# Designing a nanobody against PurS

The nanobody covers a surface where a helix lies beside a β-sheet on PurS, a phosphoribosylformylglycinamidine synthase subunit from Chloroflexota. All structures and binding effects described here come from computation, and none has been measured.

Target sequence: MELNMQIKANIYISLKPSVSDPQGLTISQSLQQLGFNGINSVRAGKYIEVTIESPSMKYAEDEINQMCEKLLANPIIEHYKFDLIASD

Starting nanobody: DVQLVESGGGLVNPGGSLRLSCAASGRTSSIYKIGWFRQAPGKEREFVVAIYYDGSTSDAVSLEGRFTISRDNAKNTVYLQINSLRPEDTAVYYCASQLKGGYYPGNGPENFAYWGQGTLVTVSS

Predicted starting complex, target first:
């Protein structure tokens, strides 16, 4: 039986700075209407949690990166970062 | 605030072997992985090999397994074993670290926060 560890990936996905964010603009306008007048900008993004079984941190890093590249993020308009936490 | 100090560089003959050391100090329990990079004259810094805090490793495919990374946890030291040395391996070799809780899109030099001063490896032609 191979030794596997359970790893939680906390994945943060956001639009690249040069990409227009209509959702962020709408949120900013609504916050201003609610009286939050010091807002310079609002950018909306995604937070995704993935739990996997993995034989190693290297394998987990590669797998989560592939998930982000193939599905979780759109690499044309988004960048992503993630943390990996091994659980016990 | 991790400090890294490389040692072990020198002049070697083609076909020879060399072991480089990277001594880590400071917040070493916070290290996620340590990587070795090299920079030949006129070239950009390139990834060689890395070791993750659980002992797993990653290496550059183009180096054909000639570079092996290992670790001595008691000494907080990472080693790079270079075998079958070739003149094109001549470069300054750097160790670098990423901390836990960071951001991991790969082994590019921009992803490593702390760097050593480098150690020169010269392979005679």
């Amino acid at each position: 039986m191979e030794l596997n560890m359970q790893i939680k990936a906390n994945i943060y996905i956001s639009l690249k700075p040069s990409v227009s964010d209509p959702q962020g603009l709408t949120i900013s306008q609504s916050l201003q209407q609610l009286g939050f007048n010091g807002i310079n900008s609002v950018r909306a993004g995604k937070y995704i949690e993935v739990t996997i079984e993995s034989p190693s941190m290297k394998y987990a890093e590669d797998e989560i990166n592939q998930m982000c590249e193939k599905l979780l993020a759109n690499p044309i308009i988004e960048h992503y970062k993630f943390d990996l936490i091994a659980s016990d | 605030d991790v400090q890294l100090v490389e040692s072990g560089g020198g002049l070697v003959n083609p076909g020879g072997s060399l072991r480089l050391s990277c001594a880590a100090s400071g917040r070493t329990s916070s290290i996620y992985k340590i990587g070795w990079f090299r920079q030949a004259p006129g070239k950009e810094r390139e990834f060689v090999v890395a070791i993750y805090y659980d002992g797993s490793t990653s290496d550059a495919v183009s180096l054909e397994g000639r570079f092996t990374i290992s670790r001595d946890n008691a000494k907080n030291t990472v080693y790079l074993q270079i075998n079958s040395l070739r003149p094109e391996d001549t470069a300054v070799y750097y160790c670098a670290s990423q901390l836990k809780g960071g951001y991991y899109p790969g082994n590019g030099p921009e992803n490593f926060a702390y760097w050593g001063q480098g150690t020169l490896v010269t392979v005679s032609s």

Residues are numbered sequentially along each chain, not by an antibody scheme. Initially, the nanobody's CDR1 and CDR2 loops meet target Met57, Lys58 and Glu61 on the helix, while CDR3 meets the strand carrying Lys81, Phe82 and Asp83. Every mutation is in the nanobody, and each design is compared with its parent, the best design so far.

Design 1. Gly102 in CDR3 only grazes target Phe82 and Asp83. What does Gly102→Phe do? Prediction: binding is stronger, and this design becomes the parent. The ring rests against target Tyr12 and Lys81, probably burying surface that glycine leaves exposed.

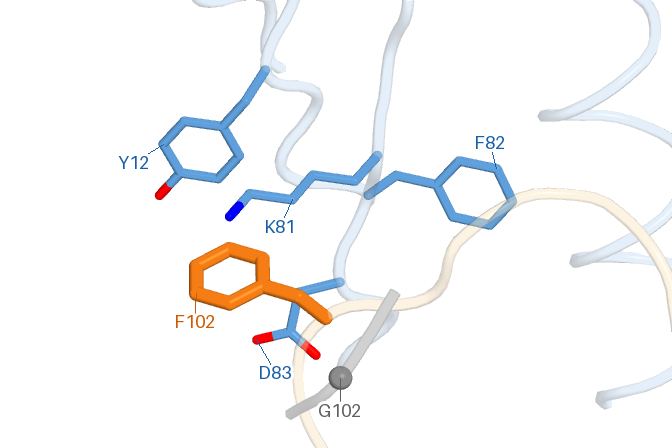
Gly102→Phe near target Tyr12, Lys81, Phe82 and Asp83, with the old side chain gray, the new one orange and target residues blue. Throughout, dashed lines are the polar contacts of just the one model drawn; the description keeps to bonds found in a majority of the models.

Design 2. Tyr32 in CDR1 touches and hydrogen-bonds to target Glu61. How does Tyr32→Leu fare? Prediction: affinity improves, and the mutation is carried forward. Leucine merely brushes target Met57, but nanobody Phe102 gains contact with target Asn10 and Phe82, and nanobody Tyr104 with target His79. The benefit may be indirect, with the smaller residue letting CDR3 settle differently.

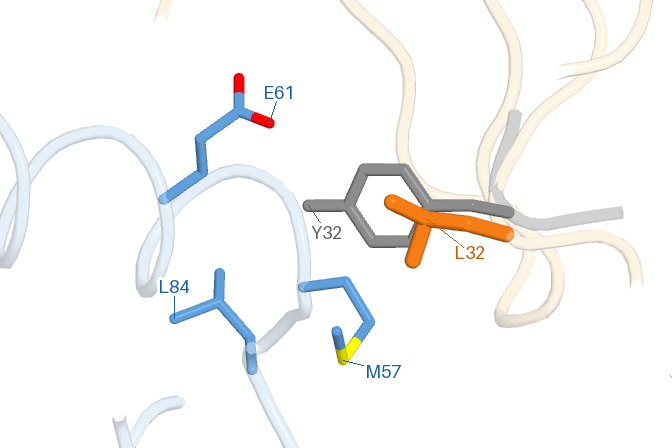
Tyr32→Leu near target Met57, Glu61 and Leu84.

Design 3. Phe102 now lies against target Asn10, Tyr12, Lys81, Phe82 and Asp83. What follows from adding a hydroxyl with Phe102→Tyr? Prediction: binding is much weaker. Tyrosine hydrogen-bonds to target Tyr12 but leaves Phe82, and nanobody Tyr104 loses target His79. The new bond may not repay the cost of stripping water from the hydroxyl and shifting the loop.

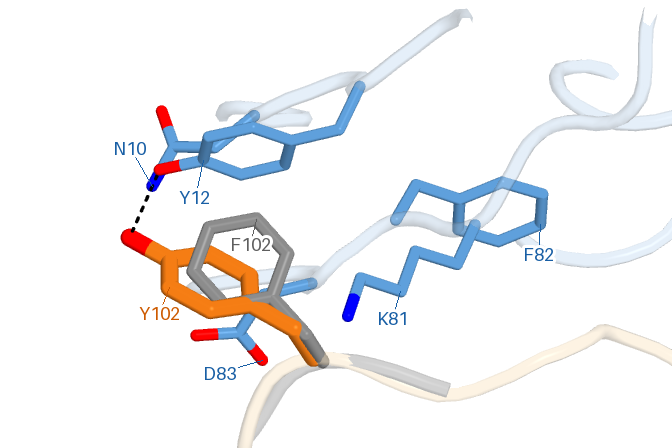
Phe102→Tyr near target Asn10, Tyr12, Lys81, Phe82 and Asp83.

Design 4. Ser58 in CDR2 touches target Lys58. Tyr103 in CDR3 now contacts target Glu61 and Phe82, hydrogen-bonding to the former and pairing backbones with the latter. What about Ser58→Glu/Tyr103→His? Prediction: binding is about the same, so the parent stays. Histidine keeps those interactions and adds a hydrogen bond to the Phe82 backbone. The glutamate still touches Lys58 but approaches the like charge of target Asp62, while nanobody Lys33 and Tyr52 lose their hold on Glu61. Gains and losses may cancel.

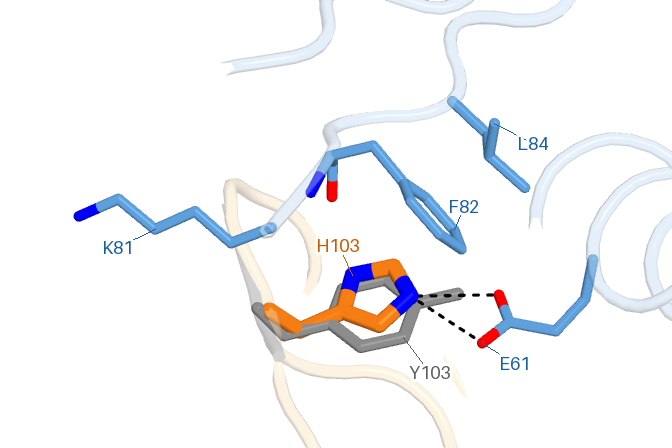
Tyr103→His near target Glu61, Lys81, Phe82 and Leu84.

Design 5. Tyr103 spans helix and strand by touching target Glu61 and Phe82. What happens with Tyr103→Ala? Prediction: affinity falls sharply. No reliable bound arrangement emerges, which suggests that a methyl group is too small to fill this space.

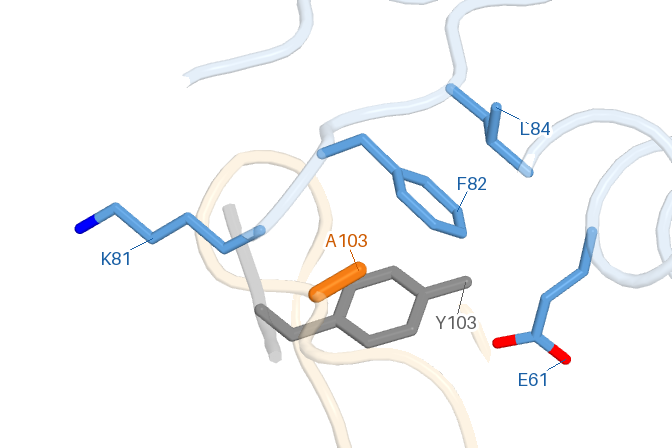
Tyr103→Ala near target Glu61, Lys81, Phe82 and Leu84.

Design 6. Asp54 in CDR2 touches target Met5 and Met57 and hydrogen-bonds to the Met57 backbone. How does Asp54→Tyr compare? Prediction: binding is far weaker, and the nanobody cannot be placed with confidence. A short carboxylate suits the exposed backbone amides at the start of a helix, and a bulky ring probably cannot take over that role.

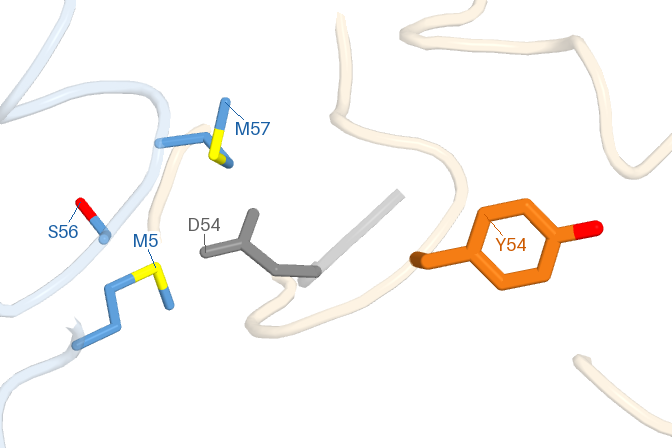
Asp54→Tyr, overlaid on the parent's pose, near target Met5, Ser56 and Met57.

Design 7. The side chain of Tyr103 hydrogen-bonds to target Glu61. What does removing its hydroxyl with Tyr103→Phe do? Prediction: affinity is essentially unchanged, and the parent stays. Phenylalanine still contacts target Glu61 and Phe82 and preserves the backbone pairing, so the hydroxyl appears dispensable.

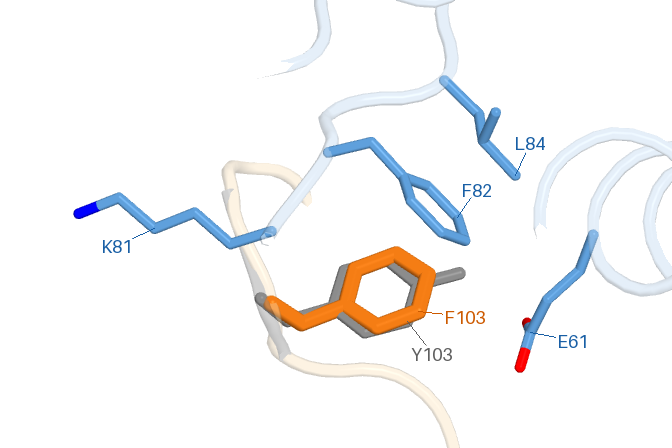
Tyr103→Phe near target Glu61, Lys81, Phe82 and Leu84.

Design 8. Tyr52 in CDR2 lies along target Met57, Lys58 and Glu61, hydrogen-bonding to the last. What comes of Tyr52→Asp? Prediction: the mutation greatly reduces affinity. The complex has no dependable pose. Aspartate likely gives up the ring's broad contact while bringing a negative charge toward Glu61.

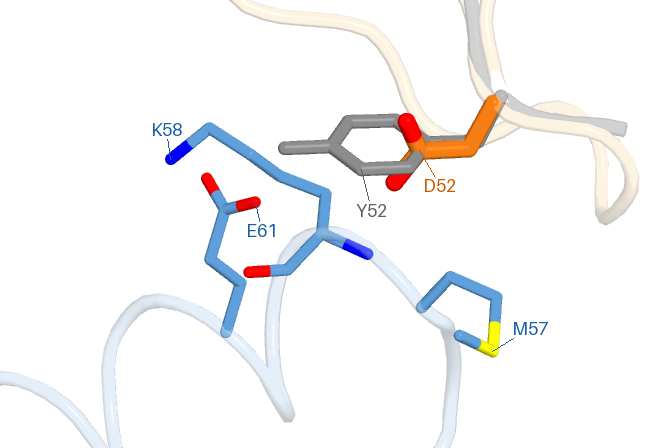
Asp in place of Tyr52, overlaid on the parent's pose, near target Met57, Lys58 and Glu61.

Design 9. Thr57 in CDR2 grazes target Lys58, while Phe102 covers the sheet around target Tyr12 and Lys81. How does Thr57→Trp/Phe102→Thr fare? Prediction: binding is much weaker. Tryptophan adds no real contact, and threonine only skims target Phe82 and Asp83. Nanobody Tyr103 reaches Asp83 but loses its backbone pairing with Phe82. Removing the Phe102 ring is a plausible cause, though neither mutation is tested alone.

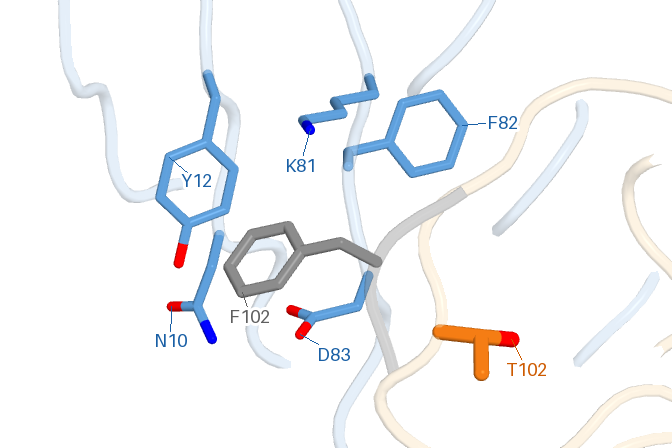
Phe102→Thr near target Asn10, Tyr12, Lys81, Phe82 and Asp83.

Design 10. Pro105 in CDR3 sits against target Tyr80 and Phe82. What is the effect of Pro105→Ala? Prediction: binding is weaker. Alanine keeps Phe82 but trades Tyr80 for target Asn65, and nanobody Tyr104 loses target His79. Proline's rigid ring may both fit the aromatic surface and steady the loop.

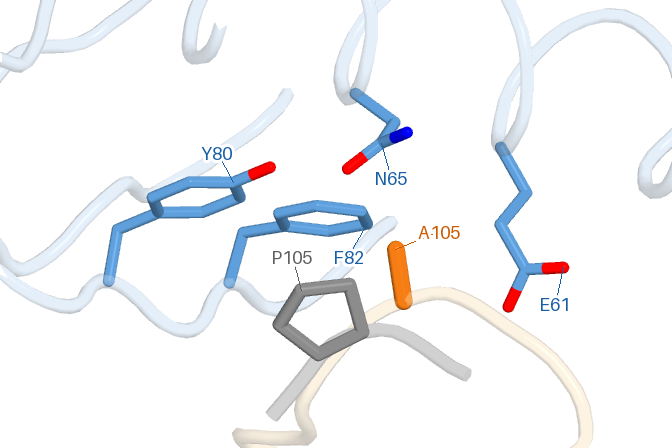
Pro105→Ala near target Glu61, Asn65, Tyr80 and Phe82.

Design 11. Tyr103 touches both acidic Glu61 and nonpolar Phe82 on the target. What does Tyr103→Lys bring? Prediction: a large loss of affinity. Lysine forms a salt bridge with Glu61 and keeps the backbone pairing, but nanobody Tyr104 loses target His79 and Tyr80, and nanobody Pro105 loses Phe82. A flexible, charged chain seems to support the loop less well than a ring.

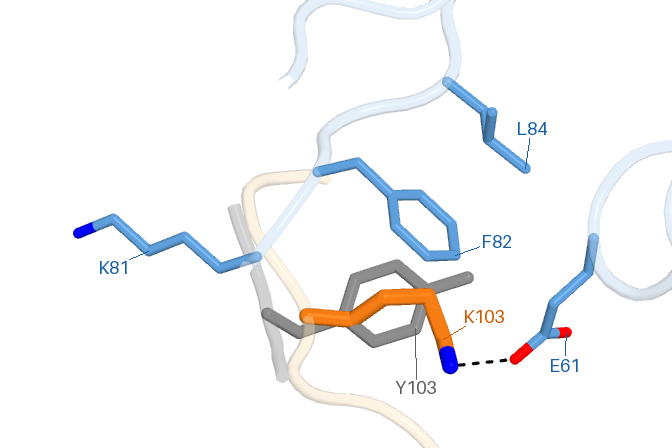
Tyr103→Lys near target Glu61, Lys81, Phe82 and Leu84.

Design 12. Gly101 in CDR3 lightly touches target Phe82 and Asp83, near where Tyr103 meets Glu61 and Phe82. What about Gly101→Leu/Tyr103→His? Prediction: the pair reduces affinity. Leucine reaches target Asp83 and Ile85, histidine reaches Leu84, and new backbone hydrogen bonds form along the strand. However, nanobody Phe102 loses its packing against target Asn10, Phe82 and Asp83. Replacing glycine may strain the loop, but these contacts do not settle the cause.

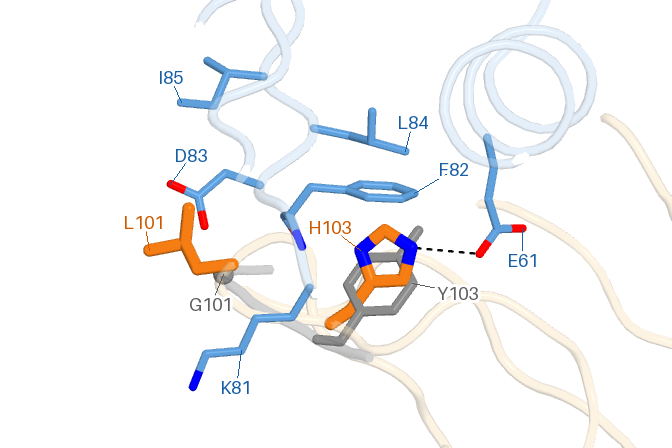
Gly101→Leu/Tyr103→His near target Glu61, Lys81, Phe82, Asp83, Leu84 and Ile85.

Design 13. Tyr103 contacts target Glu61 and Phe82, whereas Phe112 in CDR3 has no lasting contact with the target. How does Tyr103→Ile/Phe112→Tyr compare? Prediction: binding is stronger, and both mutations pass into the new parent. Isoleucine gives up the hydrogen bond to Glu61, keeps the packing and backbone pairing, and adds target Leu84. Tyr112 stays off the interface, and nanobody Phe102 retains only target Tyr12 and Lys81. A branched nonpolar chain may suit this groove, although an indirect contribution from Tyr112 cannot be excluded.

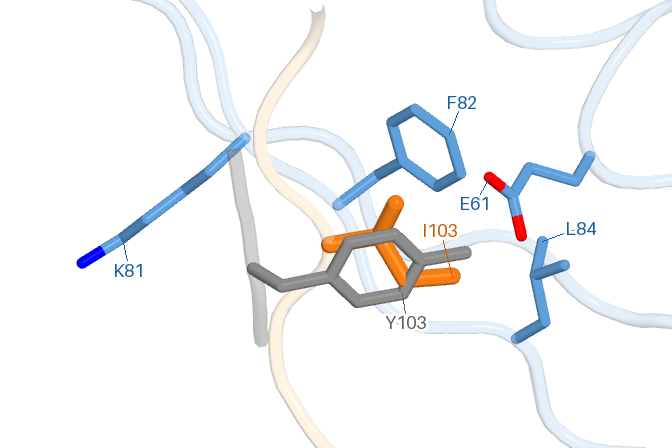
Tyr103→Ile near target Glu61, Lys81, Phe82 and Leu84.

Design 14. In this parent, Tyr104 of CDR3 leans on target Lys81. What does Tyr104→Ile do? Prediction: affinity drops steeply. Isoleucine makes no persistent contact with the target, perhaps because it lacks the reach and flat face needed to lie along the lysine chain.

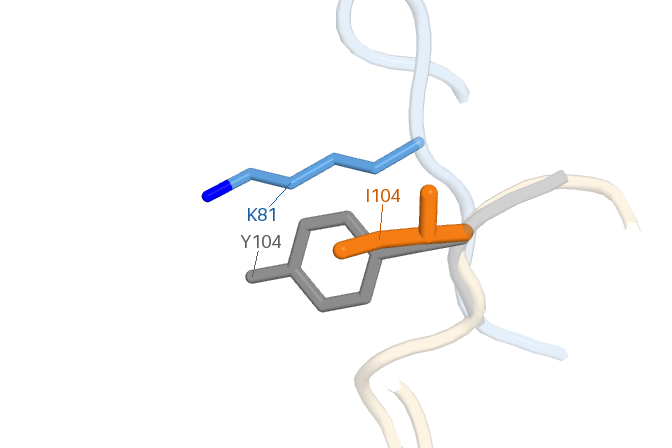
Tyr104→Ile near target Lys81.

Design 15. Tyr52 contacts target Met57, Lys58 and Glu61, and Thr57 skims Lys58. What follows from Tyr52→Trp/Thr57→Pro? Prediction: binding is far weaker, with no trustworthy placement of the nanobody. Tryptophan could crowd the helix, or proline could distort CDR2, and the two effects cannot be separated.

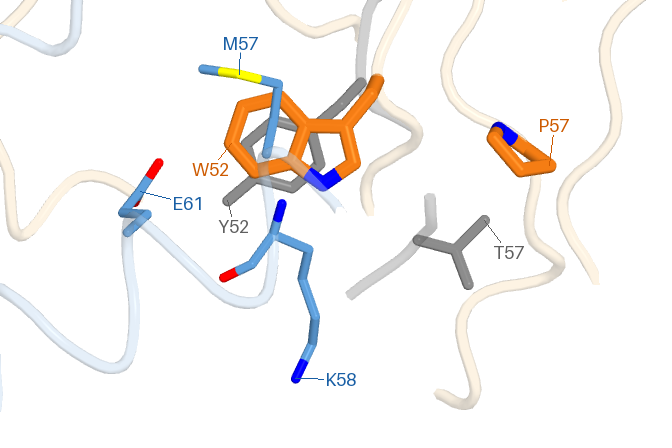
Tyr52→Trp/Thr57→Pro, overlaid on the parent's pose, near target Met57, Lys58 and Glu61.

Design 16. Phe102 rests on target Tyr12 and Lys81. What happens on reverting it with Phe102→Gly? Prediction: the reversion greatly reduces affinity. The glycine backbone hydrogen-bonds to target Asp83, and nanobody Pro105 gains target Asn65, but these apparently cannot replace the ring's packing.

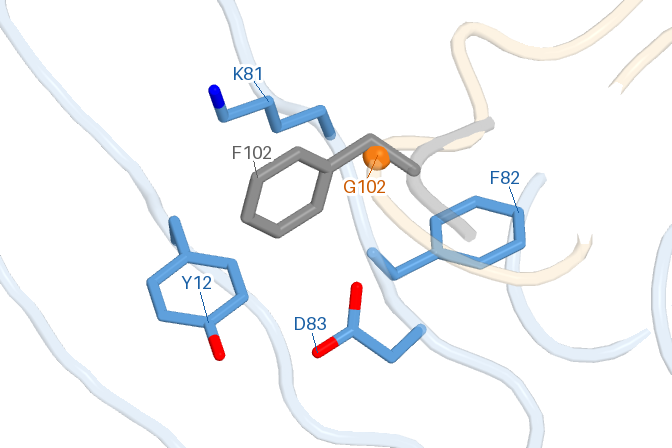
Phe102→Gly near target Tyr12, Lys81, Phe82 and Asp83.

The best overall is design 13, carrying Tyr32→Leu/Gly102→Phe/Tyr103→Ile/Phe112→Tyr. Its predicted binding is much stronger than that of the starting nanobody, and its interface is modelled with confidence.

Final nanobody: DVQLVESGGGLVNPGGSLRLSCAASGRTSSILKIGWFRQAPGKEREFVVAIYYDGSTSDAVSLEGRFTISRDNAKNTVYLQINSLRPEDTAVYYCASQLKGFIYPGNGPENYAYWGQGTLVTVSS

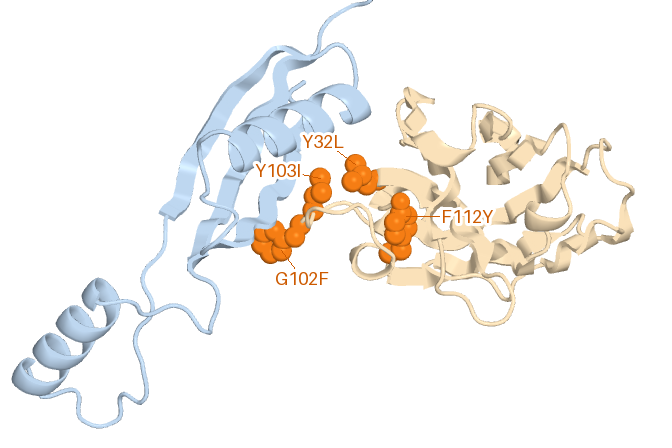
The final complex, with the target pale blue, the nanobody pale orange and side chains that differ from the start as orange spheres.

What does this target want from a binder? On the helix, the predictions favor keeping nanobody Tyr52 against target Met57, Lys58 and Glu61, and Asp54 at the Met57 backbone. Nanobody Lys33 forms a salt bridge with Glu61, though it is never varied, and position 32 does better with leucine than tyrosine.

On the sheet, they favor phenylalanine at nanobody position 102 over target Tyr12 and Lys81, tyrosine at 104 along Lys81, and proline at 105 against Tyr80. Position 103 calls for a sizeable uncharged side chain between target Glu61 and Phe82, with its backbone paired to Phe82. Aromatic rings serve there, and isoleucine, alongside Tyr112, gives the best predicted result.

The predictions argue against shrinking these side chains, adding a hydroxyl at 102, or introducing tyrosine at 54, aspartate at 52 or lysine at 103. Here, an extra hydrogen bond or salt bridge is not expected to enhance affinity when it comes at the cost of close packing.